Student: How does a binder hold on to a surface where acidic and basic side chains sit close together, beside a strand carrying small hydrophobic ones? That is the problem on the Ig kappa-b4 chain C region, and our binder is a nanobody.

The target sequence is: DPVAPTVLIFPPAADQVATGTVTIVCVANKYFPDVTVTWEVDGTTQTTGIENSKTPQNSADCTYNLSSTLTLTSTQYNSHKEYTCKVTQGTTSVVQSFNRGDC

The starting nanobody is: QVQLQESGGGLVQAGGSLRLSCAASGSFRSIYRDGWYRQAPGKQRELVAAINSRGSTTYANSVKGRFTISRDNAANTVYLQMNSLKPEDTAVYYCNVRIYDLRNIGLEYWGQGTQVTVSS

In silico complex, binder last:
């Protein structure tokens, strides 16, 4: 049976924003079958700056874990508000978002 | 299952106003983000406005100052007040709702879309 991912999004550390380059992290855990990851910034799908890393399949439960990073300049990051990670499995999307500046 | 009921579209002259609404019903723990997207013929769907559970809003630059997103939490209904409409606002408008389901998993649902046509 399919296993939906648990999805978490992690805003960049404040001191990273000061350095000129920002990395935002999204984790999709314990899922089967495979997923695709889409990043949206203020509702616009991103096509660059994305790196994904997937674990080998767990032999006990056949699931995967995946991390995805979106890398932006600090200027790009500070000019947008809503950051979304969307993890799609078949026709179902599991999503997490944050707004820059919210707790 | 979550059902979305959109209303409020139609034909309007430039400079006019419309108010879109989208009511969510079904089985979910909470709604954490509501949004309106639009898609004109031959173009990609774009975000028009969004509001989260803390009341923080996001607007496309092309609609800032003219459109207002709001939510009635008791009715699980999101609204888009569209003022000073322009012909370039002509599009199909889609409601988008992001919820936490009963297992606390974040899921996304889309409305069927409502046509907005602005005549010059």
């Amino acid at each position: 049976d399919p296993v939906a991912p648990t999805v978490l999004i992690f805003p960049p550390a404040a001191d990273q924003v000061a350095t000129g380059t920002v990395t935002i992290v999204c984790v999709a855990n314990k899922y089967f079958p495979d997923v695709t990851v889409t990043w949206e910034v203020d509702g616009t799908t991103q096509t660059t700056g994305i790196e994904n890393s997937k674990t080998p399949q767990n032999s006990a439960d056949c699931t995967y874990n995946l991390s995805s990073t979106l890398t932006l300049t600090s200027t790009q990051y500070n000019s947008h508000k809503e950051y979304t990670c969307k993890v799609t499995q078949g026709t179902t999307s599991v999503v997490q978002s944050f707004n820059r500046g919210d707790c | 299952q979550v059902q979305l009921q959109e209303s409020g579209g139609g034909l309007v002259q430039a400079g006019g106003s419309l108010r879109l609404s989208c009511a969510a019903s079904g089985s979910f723990r909470s709604i954490y983000r509501d949004g309106w997207y639009r898609q004109a013929p031959g173009k990609q769907r774009e975000l028009v406005a969004a509001i989260n559970s803390r009341g923080s809003t996001t607007y496309a630059n092309s609609v800032k100052g003219r459109f207002t997103i709001s939510r009635d939490n008791a009715a699980n209904t999101v609204y888009l007040q569209m003022n000073s409409l322009k012909p370039e606002d002509t599009a199909v408008y889609y409601c988008n709702v992001r919820i936490y389901d009963l297992r606390n998993i974040g899921l996304e649902y889309w409305g069927q879309g409502t046509q907005v046509t602005v005549s010059s």

Tutor: The site combines the target's acidic E40, D42 and E82, its basic K81 and K86, and a strand running through S93, V94 and V95. Numbering is sequential along each chain, with no antibody scheme. Every structure and change in binding we discuss is computed, not measured. Each candidate is built on the incumbent, the best design so far, and compared with it.

Student: What happens with N52Y and T58E in the binder's CDR2?

Tutor: N52 hydrogen-bonds to target D102, and T58 rests against target D42. The candidate is predicted to bind worse, and has no reliable pose. A glutamate near D42 may be repelled, though the bulky tyrosine could also be responsible.

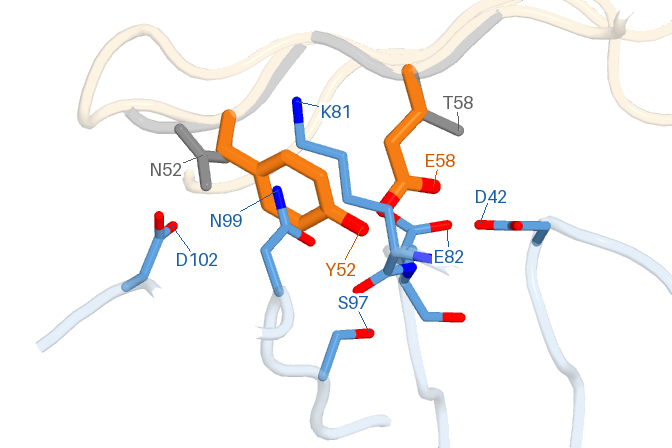
N52Y and T58E are overlaid on the earlier pose near target D42, E82 and D102, with old side chains gray, new ones orange and target residues blue. These views use one predicted model apiece and draw its polar contacts as dashes; the description keeps to bonds found in a majority of the models.

Student: And S56T in CDR2 with R98L in CDR3?

Tutor: S56 hydrogen-bonds to target K81 and N99. R98 forms a salt bridge with target E40, hydrogen-bonds to T84 and S97 and touches V95, but lies near the positive K86. The modelled interaction is about unchanged, so the incumbent stays. T56 touches target N99 and hydrogen-bonds to D102, while L98 keeps only the V95 contact. Perhaps the arginine's attractions are offset by repulsion.

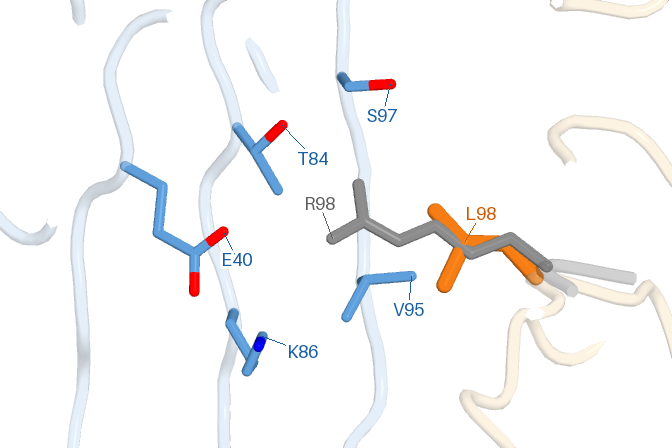
R98L is shown with target E40, K86 and V95.

Student: What about S56D with Y100R?

Tutor: S56 has those same hydrogen bonds, and Y100 in CDR3 only grazes target Q96. This candidate is predicted to bind better and becomes the incumbent. D56 forms a salt bridge with target K81, while R100 finds no lasting partner. The charge pair is a plausible cause, but other contacts shift too, including the loss of hydrogen bonds from binder Y32 and N52.

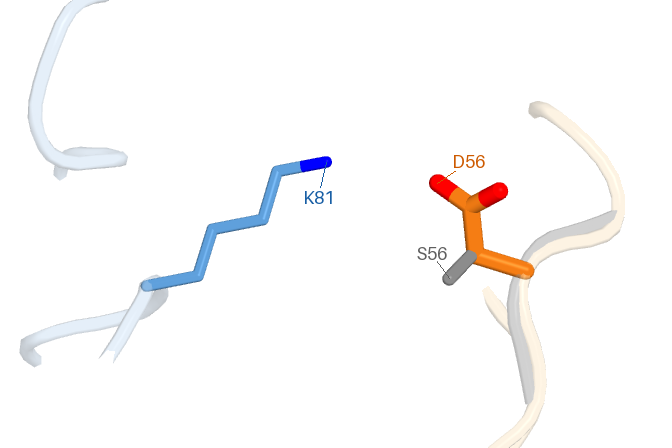
S56D is shown beside target K81, with the old binder overlaid on the new pose.

Student: How do R98I and G106A fare in CDR3?

Tutor: R98 sits between target E40 and K86, and G106 makes a backbone-to-backbone hydrogen bond with target V95. The modelled interaction gets weaker, with no dependable pose. Even a methyl group may disturb the backbone pairing, although the salt bridge from R98 is removed as well.

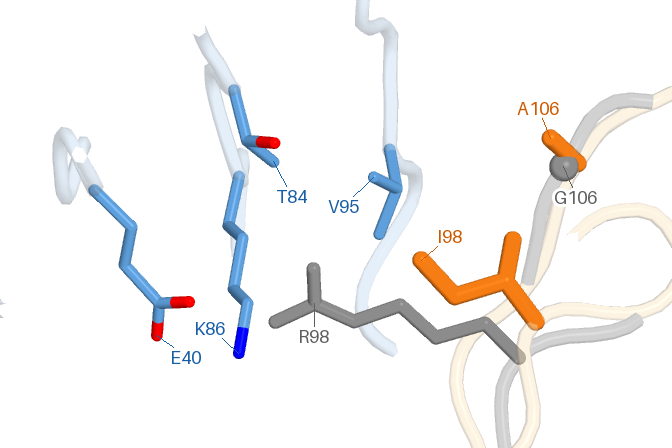
R98I and G106A are shown with target E40, K86 and V95.

Student: Suppose we take T58I with I105F?

Tutor: T58 now has no stable contact, and I105 in CDR3 just brushes target V94. The pair is inferior by the score. Its placement is uncertain, and such sparse contacts do not explain the loss.

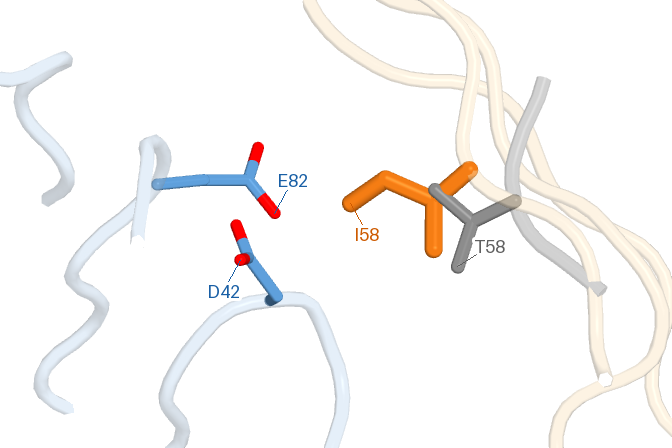
T58I is shown near target D42 and E82.

Student: What do G106M and E108Y do?

Tutor: G106 pairs with target V95. E108, also in CDR3, lies along target K86 and forms a salt bridge with it, and its backbone bonds to S93, although the negative E40 is close. Predicted binding is far worse, and no pose is convincing. The charge pair and the backbone pairing may both suffer.

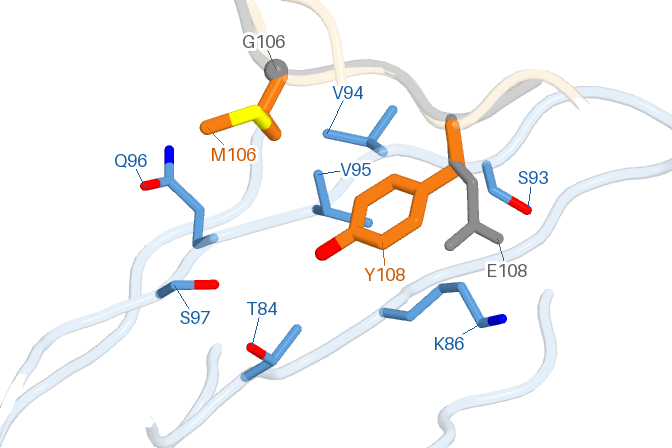
G106M and E108Y are overlaid on the earlier pose by target K86, S93 and V95.

Student: And G106L with E108W?

Tutor: These replace the same partners of target V95, S93 and K86. The modelled interaction becomes much weaker, again without a trustworthy pose. Tryptophan cannot supply glutamate's charge, and leucine may crowd the strand.

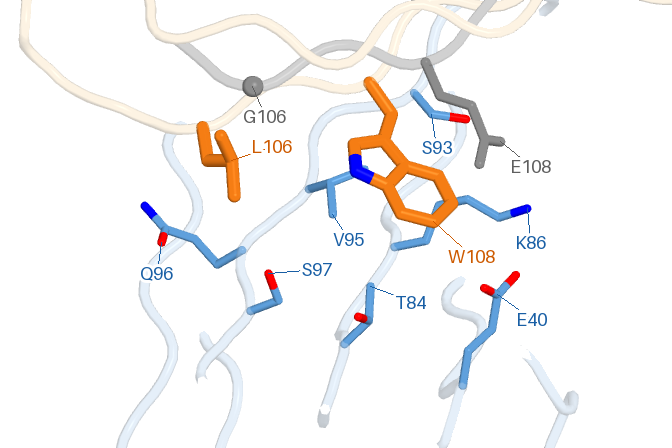
G106L and E108W are shown with target K86, S93 and V95.

Student: How about G106S and L107H?

Tutor: G106 bonds to target V95, and its neighbour L107 lies against target V94. The candidate is predicted to bind worse. S106 keeps the backbone bond and adds another to V95, while H107 hydrogen-bonds to the backbone of target S93. The extra bonds may not repay the lost hydrophobic contact with V94.

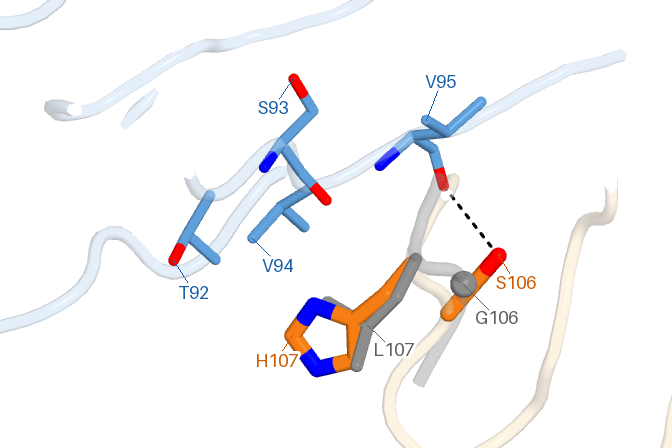
G106S and L107H are shown along target S93, V94 and V95.

Student: What comes of D56Y with E108Q?

Tutor: D56 pairs with target K81, and E108 with target K86. The result is far inferior by the score, with no settled pose. Glutamine is close to glutamate in shape, which suggests that charge matters, but two salt bridges go at once.

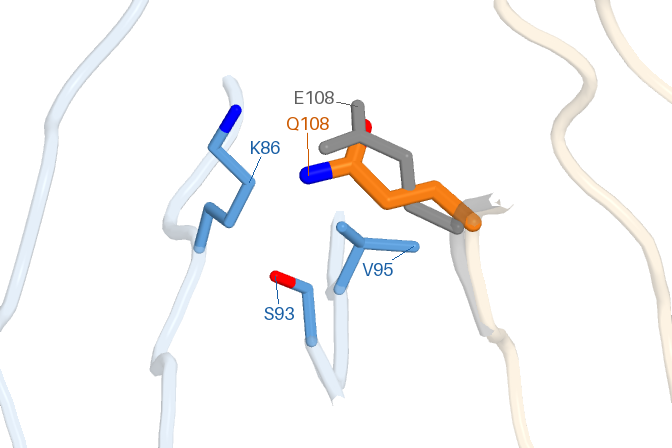
E108Q is overlaid on the earlier pose beside target K86, S93 and V95.

Student: And R33N in CDR1 with L107S?

Tutor: R33 forms a salt bridge with target E82, and L107 covers target V94. The modelled interaction weakens sharply, and the binder cannot be placed reliably. Asparagine lacks arginine's charge and reach, and serine offers little hydrophobic surface, so either could be costly.

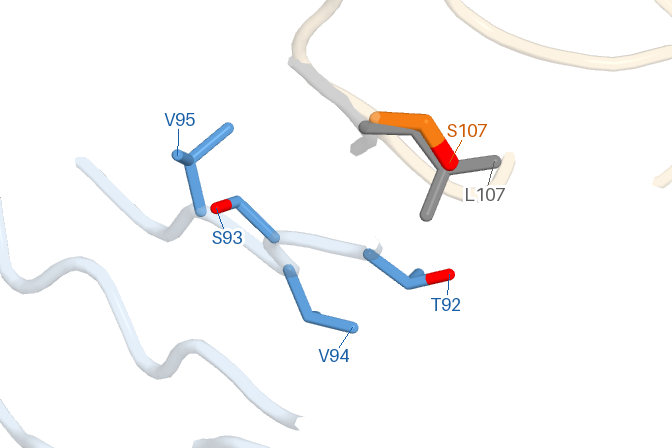
L107S is overlaid on the earlier pose near target S93, V94 and V95.

Student: What if R54Y, D56K, I105L and G106L come together?

Tutor: In CDR2, R54 sits near the like charge of target K81, which D56 pairs with. I105 grazes target V94, and G106 bonds to V95. The candidate is predicted to bind far worse and lacks a credible pose. Lysine facing K81 and bulk at binder position 106 are both suspects.

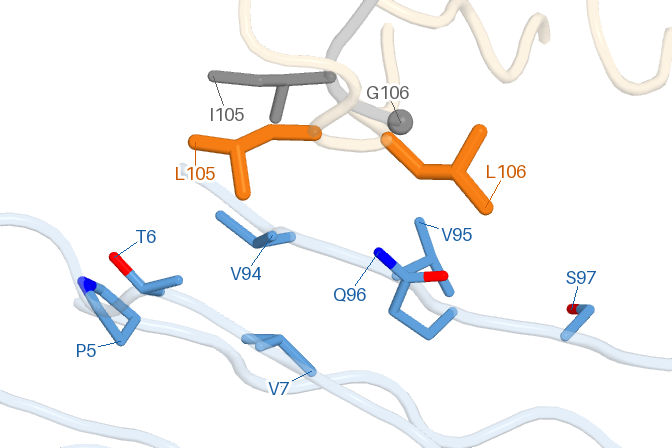
I105L and G106L are shown near target V94, V95 and Q96.

Student: How does R98P with E108L compare?

Tutor: R98 pairs with target E40, and E108 with target K86. It is much inferior by the score, and its pose is unresolved. Both salt bridges become impossible, and proline may also distort the base of CDR3.

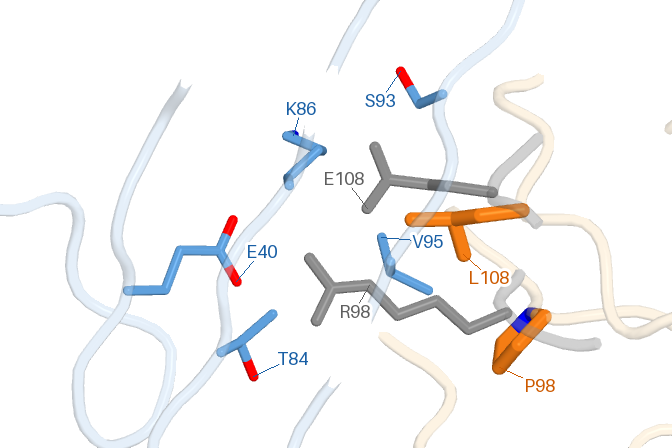
R98P and E108L are overlaid on the earlier pose by target E40, K86 and V95.

Student: And R98I with I99V?

Tutor: R98 again lies between target E40 and K86, while binder I99 has no regular partner. Predicted binding is worse. I98 touches target V95, and V99 makes no stable contact. Losing the E40 salt bridge may go uncompensated here, or the valine may alter the loop.

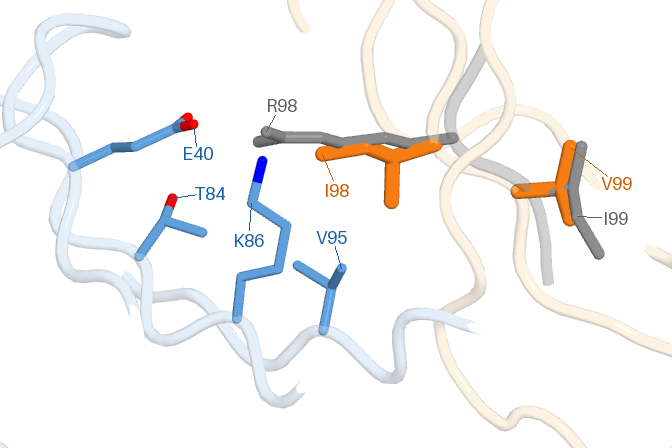
R98I and I99V are shown with target E40, K86 and V95.

Student: What of Y32E, R33S, D56F and L107Q?

Tutor: Y32 in CDR1 brushes target V95, R33 and D56 pair with target E82 and K81, and L107 rests on V94. The modelled interaction gets far weaker, with no believable pose. Removing two charge pairs and a hydrophobic contact is probably too much, though the blame cannot be divided.

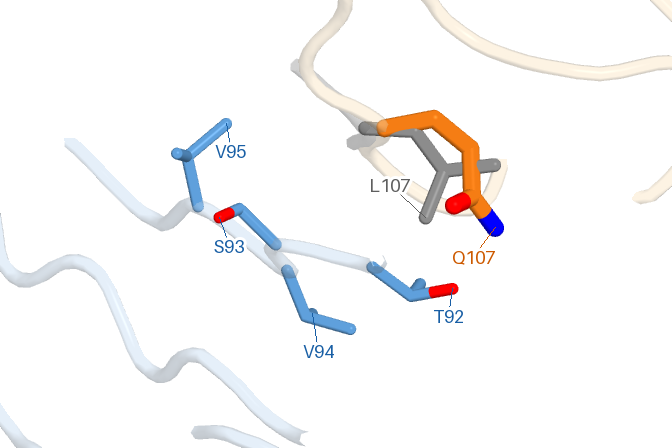
L107Q is overlaid on the earlier pose beside target S93, V94 and V95.

Student: What happens with Y32L, T57I, T58F and N104G?

Tutor: Y32 only skims target V95, and T57 and T58 in CDR2 and N104 in CDR3 have no lasting contact. This candidate is predicted to bind far better, and all four substitutions enter the incumbent. None of the new residues holds a stable contact either, so contacts do not explain the gain. Loop shape might.

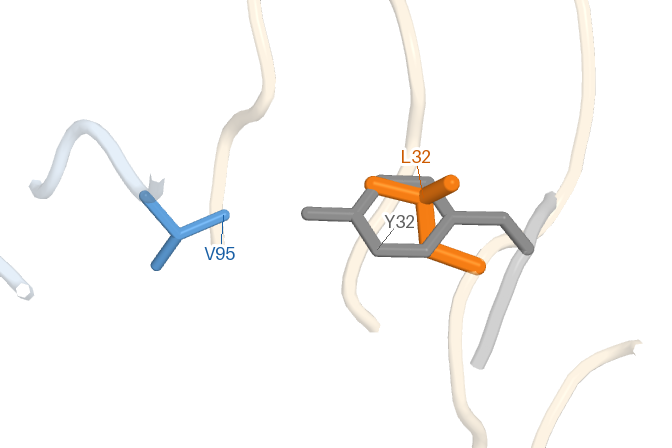
Y32L is shown near target V95.

Student: And going back with D56S and F58T?

Tutor: In this incumbent, neither D56 nor F58 touches the target consistently. The candidate is about level by the score, so both are retained. S56 finds no partner, and T58 grazes target D42. Neither incumbent side chain seems essential at this stage.

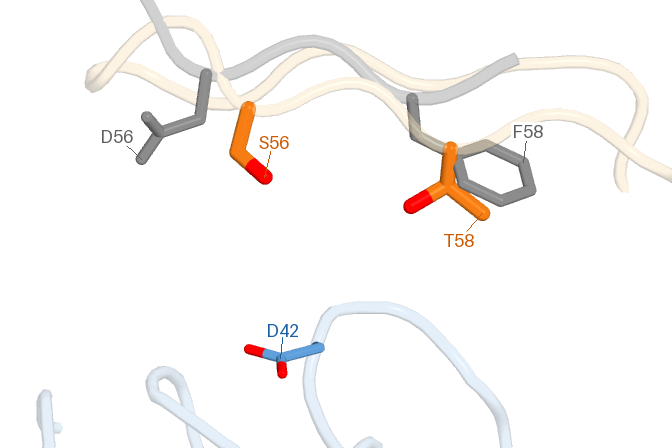
D56S and F58T are shown near target D42.

Student: What about L32Y with L107V?

Tutor: L32 has no steady partner, while L107 still lies on target V94. The modelled interaction is much weaker, and the pose is uncertain. Valine may be too short, or too restrictive for the backbone, but restoring the tyrosine may also undo some of the earlier gain.

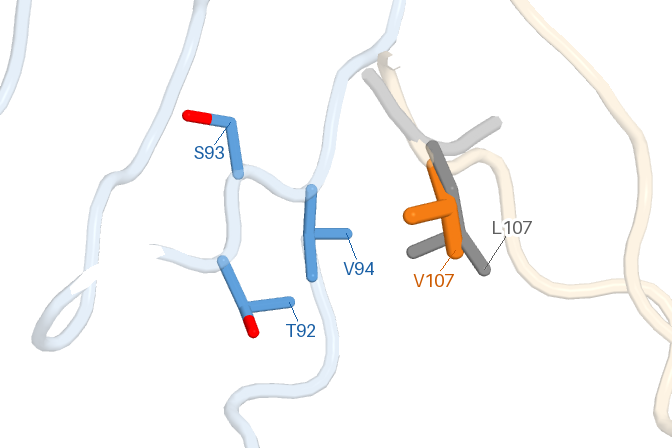
L107V is shown with target T92, S93 and V94.

Student: How do R54V and R98I fare?

Tutor: R54 is near target K81. R98 pairs with target E40 and touches V95, but remains near K86. The candidate is far superior by the score and becomes the incumbent. V54 brushes target N99, and I98 keeps the V95 contact. Binder R33 gains salt bridges to both E40 and E82, and framework Y37 hydrogen-bonds to the backbone of target G43.

Two repulsions disappear while R33 takes over E40, which may explain the gain. Since R98I appeared in two losing candidates, its value probably depends on the accompanying substitutions.

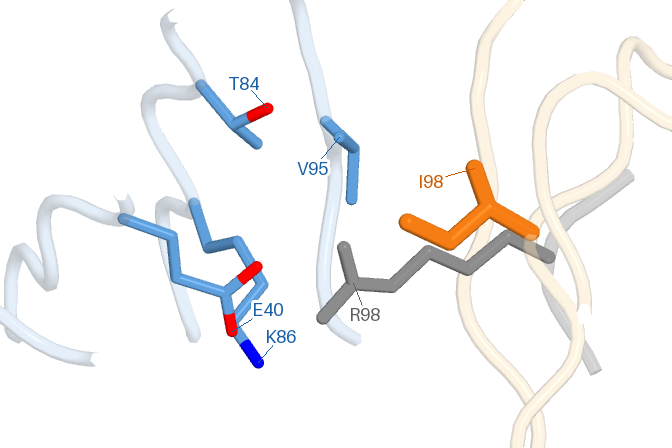
R98I is shown with target E40, T84, K86 and V95.

Student: And I98R, I105H, G106L and L107F?

Tutor: I98 touches target V95, G106 bonds to its backbone, I105 grazes V94 and L107 rests against it. Predicted binding is far worse, with no reliable pose. The arginine may revive the repulsion from target K86, and the larger residues may disrupt the strand pairing.

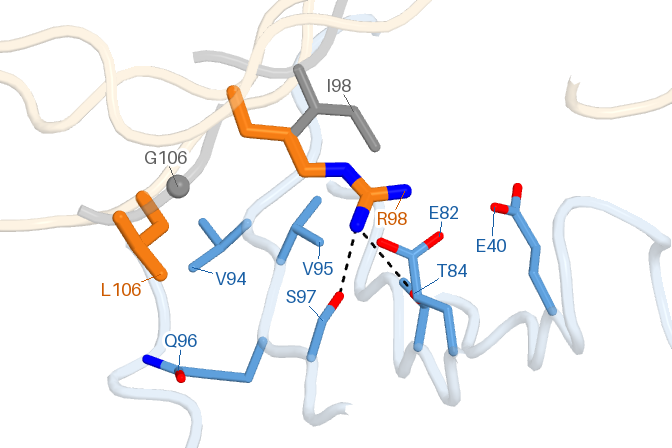
I98R and G106L are shown with target E40, V94 and V95.

Student: Which design comes out best overall?

Tutor: The one carrying Y32L, R54V, S56D, T57I, T58F, R98I, Y100R and N104G. It is predicted to bind far better than the start, and its modelled interface is confident.

Its sequence is: QVQLQESGGGLVQAGGSLRLSCAASGSFRSILRDGWYRQAPGKQRELVAAINSVGDIFYANSVKGRFTISRDNAANTVYLQMNSLKPEDTAVYYCNVIIRDLRGIGLEYWGQGTQVTVSS

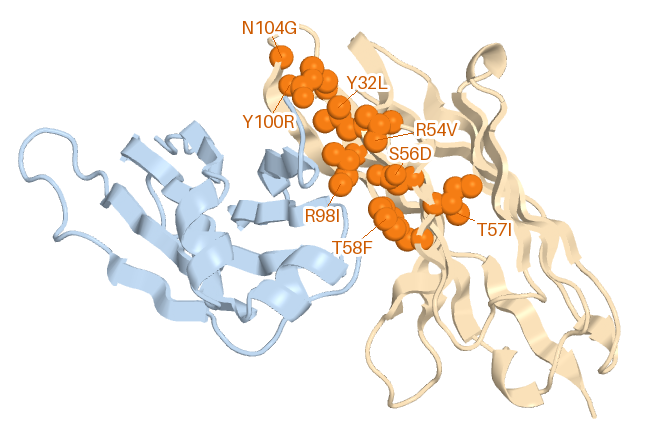
The whole final complex shows the target in pale blue, the binder in pale orange and the side chains that differ from the start as orange spheres.

Student: So what does this target want from a binder?

Tutor: The predictions favor a CDR3 that pairs with the target's strand: glycine at 106 bonding to V95, leucine at 107 against V94, and glutamate at 108 bonding to S93 and countering K86. Every candidate that altered these lost ground, though always with other substitutions present.

They also favor binder R33 bridging target E40 and E82, with hydrophobic I98 on V95 in that setting. In CDR2, N52 hydrogen-bonds to target E82 and N99, D56 pairs with K81, and F58 lies against D42, K81 and E82, although the last two seemed replaceable earlier. Framework Y37 and L47 meet target G43.

The things to avoid, by these predictions, are bulk at binder position 106, polar or differently shaped residues at 107, losing the charge at 33 or 108, and positive side chains close to the target's K81 and K86.